A histidine sits on a loop just ahead of two consecutive glycines, which begin a helix and have no side chains to cover its backbone. This is the landmark of our site on an acyl-CoA thioester hydrolase from Bacteroidota. The starting design is a 94-residue minibinder that meets it with beta strands and their connecting loops. All structures and binding outcomes described here are computed rather than measured.

Target sequence: MKQKTLQLSFLAQTTDVNYRGTVHGGKVMKWIDEAGYALAAQYTGKYCVTKFVDDIEFKKPISIGDLVTVTATVLRLGSTSIRMHVSVASENLVEAERKDNCACDIVFVALDESGQKIPITD

Starting binder: GEKREIELTLKDGEKVVATVERDENGDLFVIAELEDFEVALFVKKFNINAYVFDPGGKIIKYRVEKGFSVENWEEFLKEIIEEAKEYLKELKNQ

Folding the sequences together gives this model.
């Protein structure tokens, strides 16, 4: 059975933040890309690369010590591509305050060893 | 991942330090933090994505290189930084 959703959770650490104490936007995108890649690879069984990022929305910053949850969900399948929605939420565990931090749609493409697009199905 | 720092010299002579992290697939994650913006690069075998953020973490610009001949990611990073500086300069003049 192929999984259409993947979720990762972890604590935001001091190494993730800028000197102002909020998580780098680039780090959040790294988490998004990693979750999306993991789901794409798991779903297709193939090496996938990011082709396109769409509808990027950054709403709220993430703080040190927040529990971060990244959720990727399959939206559409193409012949060589897989489109998914990825959302990032955080929770301050002491105050039990939850935030929806950002979301985007991301498209991965399956490639062979020579860099040519291949079908996501055998 | 393995982390290291590199120094880039921009066209005007300005020095910028970027952190480079390599993962188990050989892919690179690069962050260059400047005073008014941050650039993040995702360098993969056939593809490179660039994101530009303001200091609050909001996206200013997004660009994807098509996945051909991405051998000079450092030069690509410089181009993105220069473009971001130009873009922000234009916004402040409005």
């Amino acid at each position: 059975m192929k999984q259409k959703t993947l979720q990762l959770s972890f604590l935001a650490q001091t190494t993730d933040v800028n000197y102002r104490g909020t998580v780098h936007g680039g780090k959040v995108m790294k988490w998004i890309d990693e979750a999306g890649y993991a789901l794409a690879a798991q779903y297709t069984g193939k090496y996938c690369v990011t082709k396109f990022v769409d509808d990027i929305e950054f709403k709220k910053p993430i703080s040190i010590g927040d529990l971060v949850t990244v959720t990727a969900t399959v939206l559409r399948l193409g012949s060589t591509s897989i489109r998914m929605h990825v959302s990032v939420a955080s929770e301050n565990l002491v105050e039990a305050e939850r935030k929806d931090n950002c979301a985007c749609d991301i498209v991965f493409v399956a490639l062979d060893e020579s860099g040519q697009k291949i079908p996501i199905t055998d | 991942g393995e982390k290291r720092e590199i120094e880039l010299t921009l066209k005007d002579g300005e020095k910028v330090v970027a952190t480079v992290e390599r993962d188990e697939n050989g892919d690179l994650f690069v962050i260059a933090e400047l005073e008014d913006f941050e650039v993040a690069l995702f360098v993969k075998k056939f593809n490179i994505n660039a994101y530009v953020f303001d200091p609050g973490g909001k996206i200013i610009k997004y660009r994807v290189e098509k996945g051909f001949s991405v051998e000079n990611w450092e030069e690509f990073l410089k181009e993105i930084i220069e473009e971001a500086k130009e873009y922000l300069k234009e916004l402040k003049n409005q």

At the outset, the binder's Glu38 hydrogen bonds to that histidine, His24, and to the backbone of target Gly26. Binder Phe29, Phe42, Tyr51 and Phe53 lie against the helix, while binder Asn47 and Tyr62 hydrogen bond to the backbone of a target strand. Each step makes one or more changes to the template, meaning the best design so far, and is judged against it.

The first step is Y62L, and the modelled interface is essentially unchanged. On the binder's sixth strand, Tyr62 both rests against target Val53 and hydrogen bonds to its backbone. Leucine keeps the nonpolar contact without the bond, which suggests that packing is enough here. The template keeps its tyrosine.

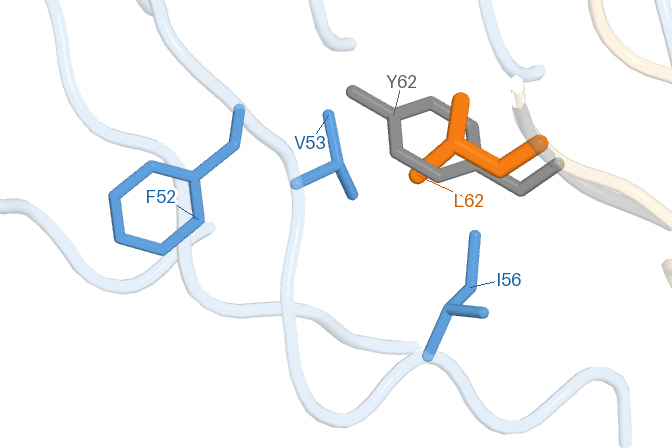
Y62L beside target Phe52, Val53 and Ile56, with the old side chain in gray, the new one in orange and target residues in blue. Here and below, any dashes link polar atoms that lie close in one sampled model; the description keeps to bonds found in a majority of the models.

With A40Y/Y51L, the modelled interface deteriorates. In the template, Ala40 on the fourth strand just grazes target Gly26, and Tyr51 on the fifth lies against target Met29. The variant cannot be placed reliably, so its contacts are unknown. A tyrosine may be too large so near the helix, but the loss of the ring at binder position 51 could also be responsible.

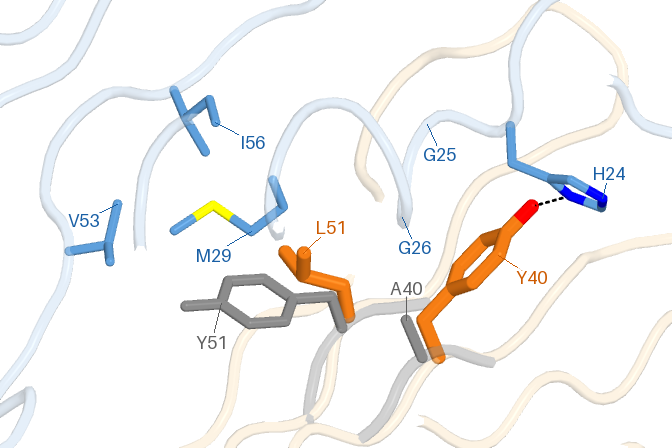
A40Y/Y51L with target His24, Gly26, Met29 and Val53.

Next comes F29L/E38K/F42L, which leaves the modelled interface about level. Binder Leu42 covers the same target residues as the phenylalanine, while Leu29 keeps target Gly26 and Lys27 but loses Lys30. Binder Lys38 gives up the bonds to target His24 and Gly26. The whole binder also shifts, and its Asp23 finds a salt bridge with target Lys30, so new contacts may be offsetting the losses. None of these changes is kept.

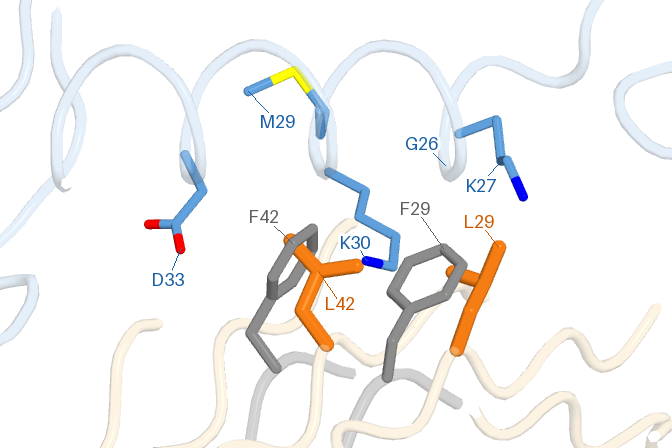
F42L and F29L against target Gly26, Lys27, Met29, Lys30 and Asp33.

After E38S, the modelled interface again holds steady. Serine on the fourth strand only brushes target His24 and makes neither of the glutamate's hydrogen bonds. Elsewhere, binder Phe46 gains contact with target Tyr47, and binder Asn49 bonds to target Thr50. The glutamate's bonds seem dispensable in this template, although Glu38 stays.

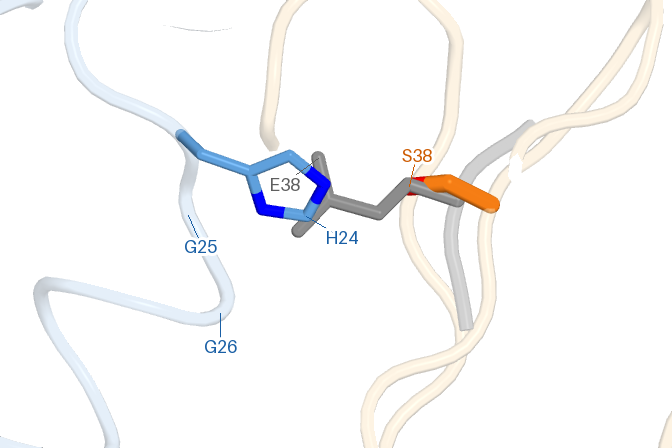
E38S near target His24, Gly25 and Gly26.

The following step is F42M/G56D, and the modelled interface improves. Met42, on the binder's fourth strand, fits against target Met29, Lys30 and Asp33 as the phenylalanine does, but with a flexible chain. In a binder loop, Asp56 replaces a glycine that has no lasting contact and forms a salt bridge with target Arg20. That charge pair is an appealing explanation, but neither change is tested alone. Both enter the template.

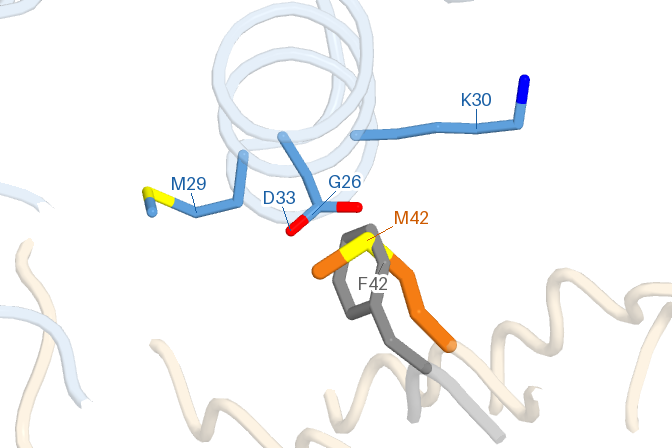
F42M among target Gly26, Met29, Lys30 and Asp33.

When E38K is made on its own, the modelled interface deteriorates sharply. The template's Glu38 touches and hydrogen bonds to target His24, whereas the lysine variant has no dependable placement. A long, positive side chain may be a poor partner for the histidine. Yet the same change is tolerated in the earlier triple, where the binder shifts, so its cost appears to depend on the surrounding residues.

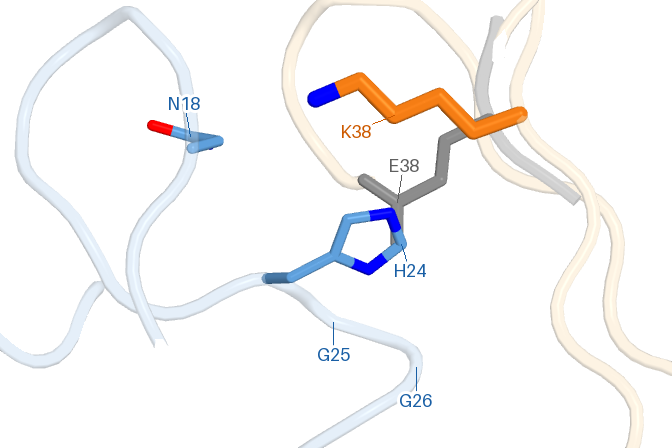
E38K with target Asn18, His24, Gly25 and Gly26.

E21W/N47M makes the modelled interface deteriorate. Binder Glu21, on the second strand, pairs with target Lys27 in this template, and tryptophan finds no steady partner in its place. On the fifth strand, Met47 lies against target Val49 and Thr50 but lacks the asparagine's bond to the Thr50 backbone. Each change removes a polar interaction, and either loss could matter.

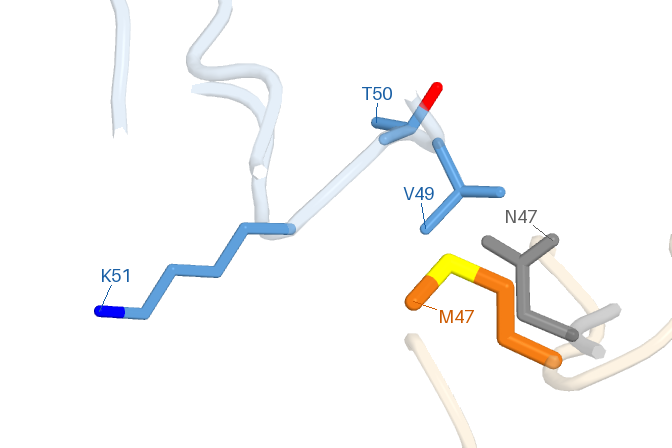
N47M alongside target Val49, Thr50 and Lys51.

With K15V, the modelled interface stays much as it is. Neither lysine nor valine at this second-strand position makes lasting contact with the target, which fits the result. A new contact between binder Glu33 and target Tyr19 brings no evident benefit, and the template retains Lys15.

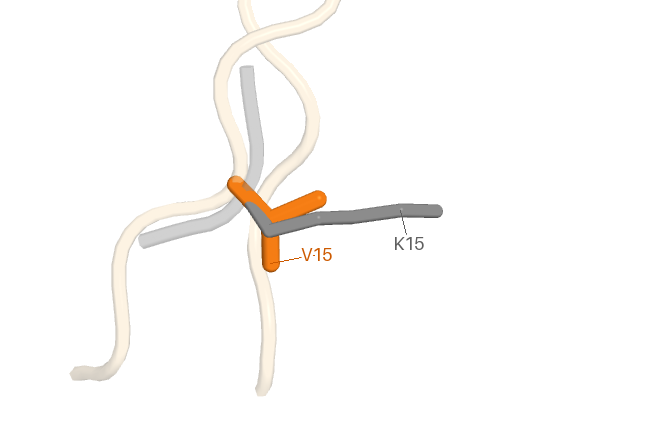
K15V, with no target residue near enough to be drawn.

The next change is F29W, and the modelled interface deteriorates. From the third strand, Phe29 covers target Gly26, Lys27 and Lys30. Tryptophan settles farther along the helix, on Lys30 and Asp33. Meanwhile binder Ala40 loses target Gly26, and binder Met42 loses target Met29 and Lys30. The larger ring probably keeps its neighbors from sitting close to the helix.

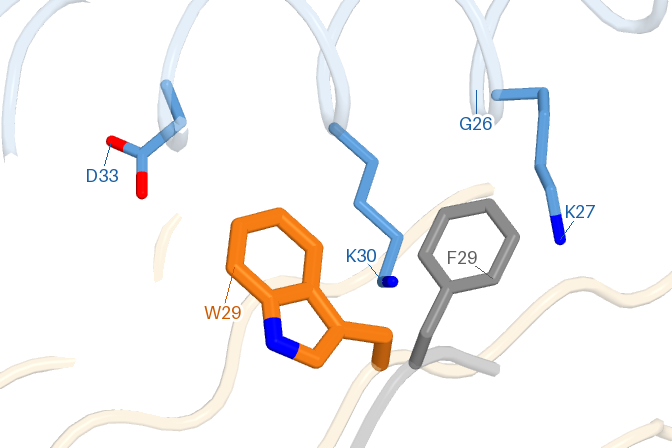
F29W against target Gly26, Lys27, Lys30 and Asp33.

Under E38D/F46I/G57Y, the modelled interface also deteriorates. Binder Asp38 preserves the bond to target His24, and Tyr57 adds one to target Asn18 where glycine has only a faint contact with target Phe58. The most visible loss is in the binder loop, where Phe46 spans target Tyr47, Leu111, Ser114 and Gly115, while isoleucine reaches only target Val49. A broad ring may suit that patch better than a short branched chain, though the three effects cannot be separated.

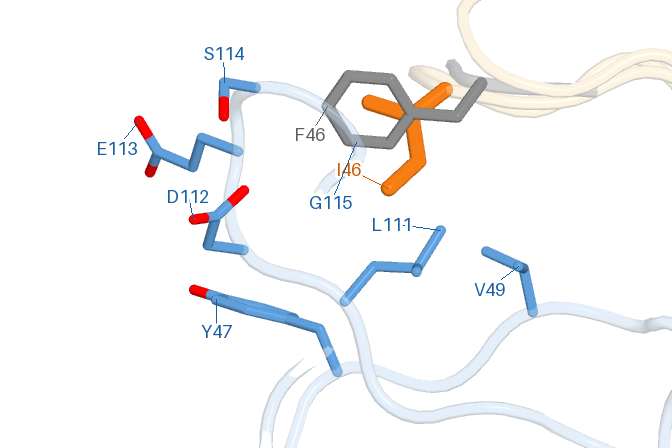
F46I with target Tyr47, Val49, Leu111, Ser114 and Gly115.

E33I/N47L/V64Q follows, and the modelled interface deteriorates. On the third strand, Ile33 touches target His24 just as glutamate does. Binder Leu47 trades the backbone bond at target Thr50 for contact with Val49. Binder Gln64 reaches the backbone of target Thr50 and Lys51, which valine hardly meets, but nearby Tyr62 loses its hold on target Val53. The new hydrogen bonds apparently fail to repay what the combination gives up.

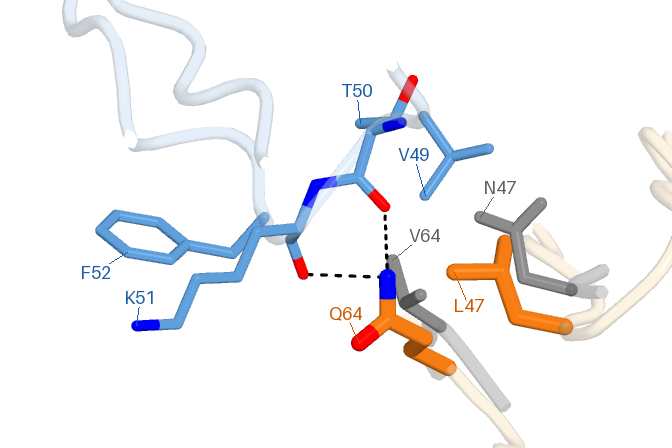
V64Q and N47L along target Val49, Thr50, Lys51 and Phe52.

With F29Y/I31V, the modelled interface deteriorates by a wide margin. Both positions lie on the binder's third strand. Tyr29 keeps only target Lys30 from the phenylalanine's footprint, and the shorter Val31 nearly loses target His24. As with tryptophan at position 29, binder Ala40 comes away from target Gly26. This hints at a close fit with little room to enlarge Phe29, although the trimmed isoleucine may share the blame.

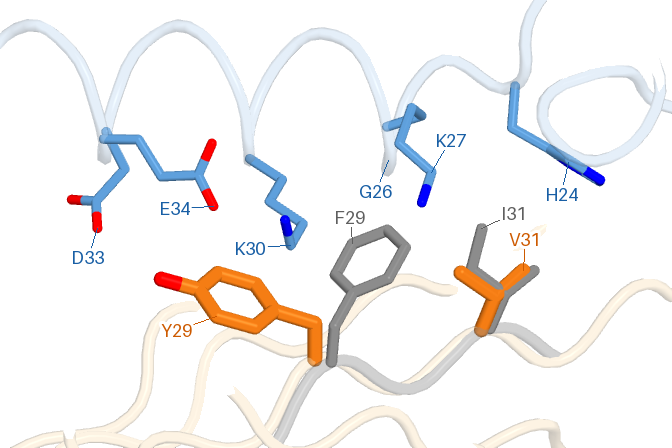
F29Y/I31V near target His24, Gly26, Lys27 and Lys30.

The next step brings K3R/D23E/N47Q, and the modelled interface improves. Arg3, on the first strand, rests on target Thr15, which lysine only skims. Glu23, on the second, reaches a salt bridge with target Lys30 that the template's aspartate lacks, despite approaching the like charge of target Glu34. Binder Gln47 keeps the backbone bond to target Thr50 and adds contact with Val49, whereas methionine and leucine offer the packing without the bond. Any of these longer side chains could contribute, and all three join the template.

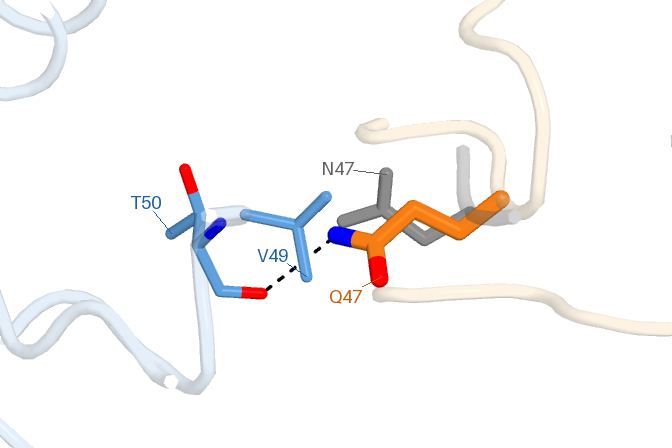
N47Q beside target Val49 and Thr50.

After F53N, the modelled interface improves again. Phe53, on the binder's fifth strand, covers target Gly25, Gly26, Met29 and Phe58. Asparagine keeps the Gly25 contact and hydrogen bonds to the Gly26 backbone. Binder Glu38 leaves that backbone and bonds to target Asn18, while binder Pro55 gains a backbone bond to Asn18 and rests on target Arg20. Backbone groups in a helix's first turn often lack hydrogen-bond partners, so a small amide plausibly satisfies one while letting the adjoining loop draw closer. Asn53 is carried forward.

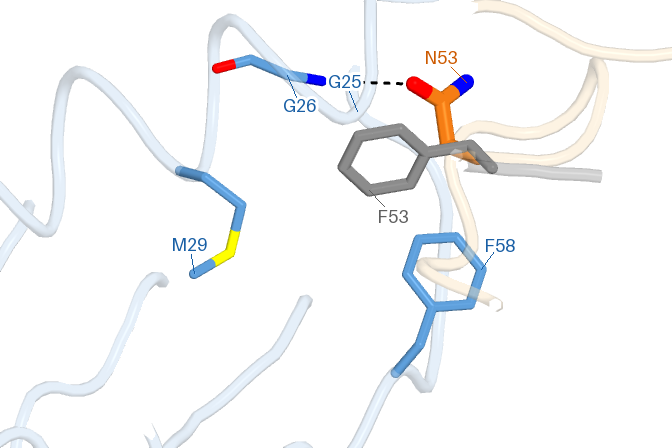
F53N with target Gly25, Gly26, Met29 and Phe58.

K44H/N53T causes the modelled interface to deteriorate. The binder's loop residue Lys44 forms a salt bridge with target Asp33, which the shorter, mostly neutral histidine scarcely reaches. Binder Thr53 still meets target Gly25 but misses the bond to the Gly26 backbone. Being small and polar does not guarantee the asparagine's geometry, though either lost interaction could explain the result.

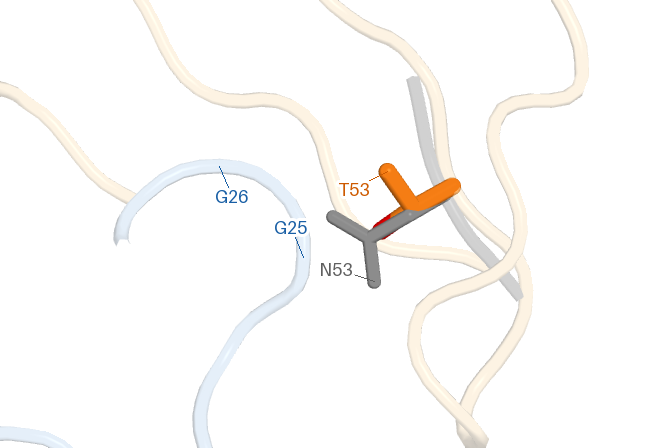
N53T next to target Gly25 and Gly26.

With E23N/N53Y/D56S, the modelled interface deteriorates steeply. Removing the charges at binder positions 23 and 56 ends the salt bridges with target Lys30 and Arg20. Binder Tyr53 still bonds to the target's Gly26 backbone, but binder Glu38 and Pro55 lose their links to target Asn18, and Pro55 leaves Arg20. The returning bulk, the missing charges or both may be at fault.

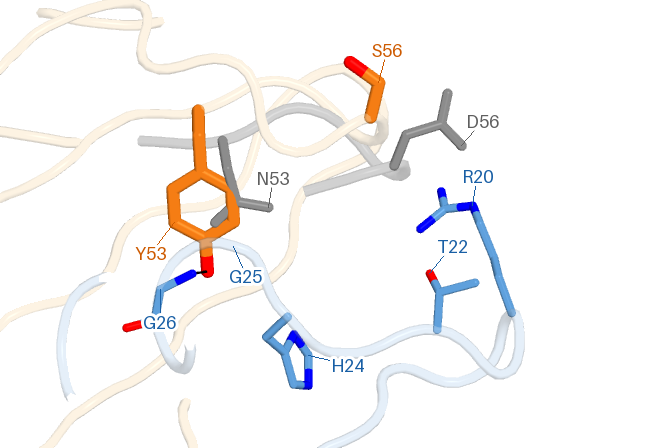
N53Y and D56S near target Arg20, His24, Gly25 and Gly26.

Then comes E38D/V64S, and the modelled interface deteriorates greatly. Binder Glu38 bonds to both Asn18 and His24 of the target, while aspartate, one carbon shorter, holds only His24. Binder Ser64 loses the valine's slight contact with target Thr50 and Lys51, and the bonds from binder Asn49 and Tyr62 to that target strand disappear too. With losses in two regions, neither change can be singled out.

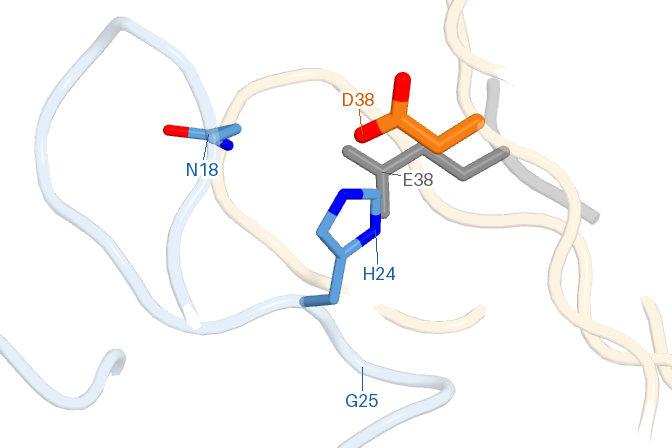
E38D beside target Asn18, His24 and Gly25.

On making Q47L/G57N/F68R, the modelled interface deteriorates severely. Binder Leu47 keeps target Val49 but drops the backbone bond to Thr50, and binder loop position 68 has no steady contact before or after. Binder Asn57 bonds to the backbone of target Val23 and Gly25, which glycine only grazes. At the same time, binder Glu38 and Pro55 lose their bonds to target Asn18, and binder Asn53 loses its bond to target Gly26. This step alone cannot show which change matters most.

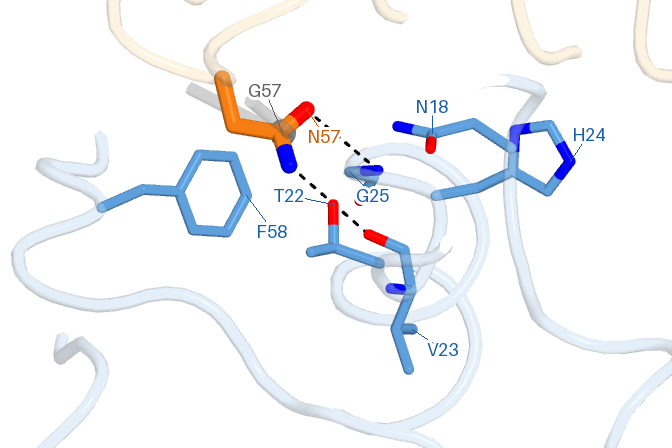
G57N among target Asn18, Val23, Gly25 and Phe58.

With G57N alone, the modelled interface deteriorates sharply as well. The asparagine again bonds to the backbone of target Val23 and Gly25 and presses against Gly25 and Phe58, and the same bonds from binder Glu38, Asn53 and Pro55 vanish. This one change is therefore enough for a large setback. A side chain here seems to displace an arrangement worth more than the contacts it adds, so Gly57 stays.

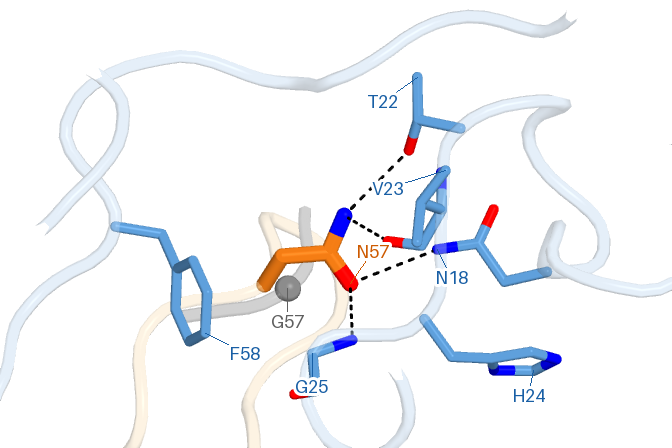
G57N as a single change, with target Asn18, Val23, His24, Gly25 and Phe58.

The best design overall is the template reached with F53N, which carries K3R/D23E/F42M/N47Q/F53N/G56D. Its modelled interface improves greatly on the starting one and is predicted with confidence.

Final binder: GERREIELTLKDGEKVVATVEREENGDLFVIAELEDFEVALMVKKFQINAYVNDPDGKIIKYRVEKGFSVENWEEFLKEIIEEAKEYLKELKNQ

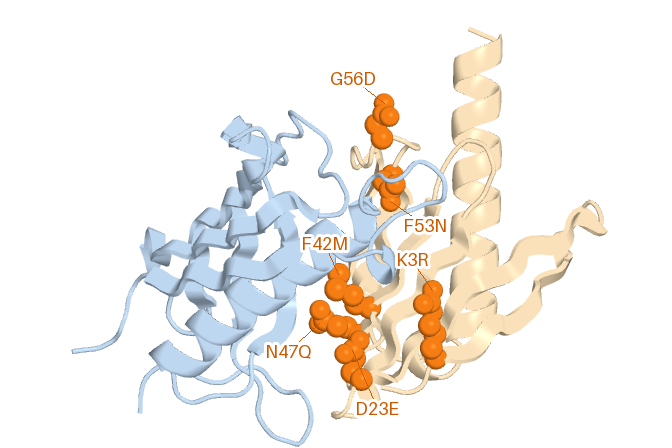
The final complex, with the target in pale blue, the binder in pale orange and side chains that differ from the start as orange spheres.

What does this target want from a binder? Around its His24, Gly25 and Gly26, the predictions favor small residues and well-placed hydrogen bonds. On the binder, that means Asn53 facing the helix backbone, glycine at 57 and probably a small residue at 40. Once Asn53 is present, Glu38 has the length to link target Asn18 and His24, with binder Pro55 and Ile31 supporting the same region.

Along the helix, the predictions favor nonpolar cover from binder Phe29, Met42 and Tyr51, bordered by complementary charges. Binder Glu23, Lys44 and Asp56 pair with target Lys30, Asp33 and the loop's Arg20, respectively. Farther out, the favored design has an aromatic ring at binder position 46 and an amide at 47 that reaches the target's Thr50 backbone, while position 62 accepts tyrosine or leucine in the starting design. Most of these preferences rest on grouped changes and remain tentative.

The clearest things to avoid in the binder, each tested alone, are tryptophan at 29, asparagine at 57 and lysine at 38 with its neighbors unchanged. In these models, an added contact is a poor bargain when it disturbs the close fit around the target's two glycines.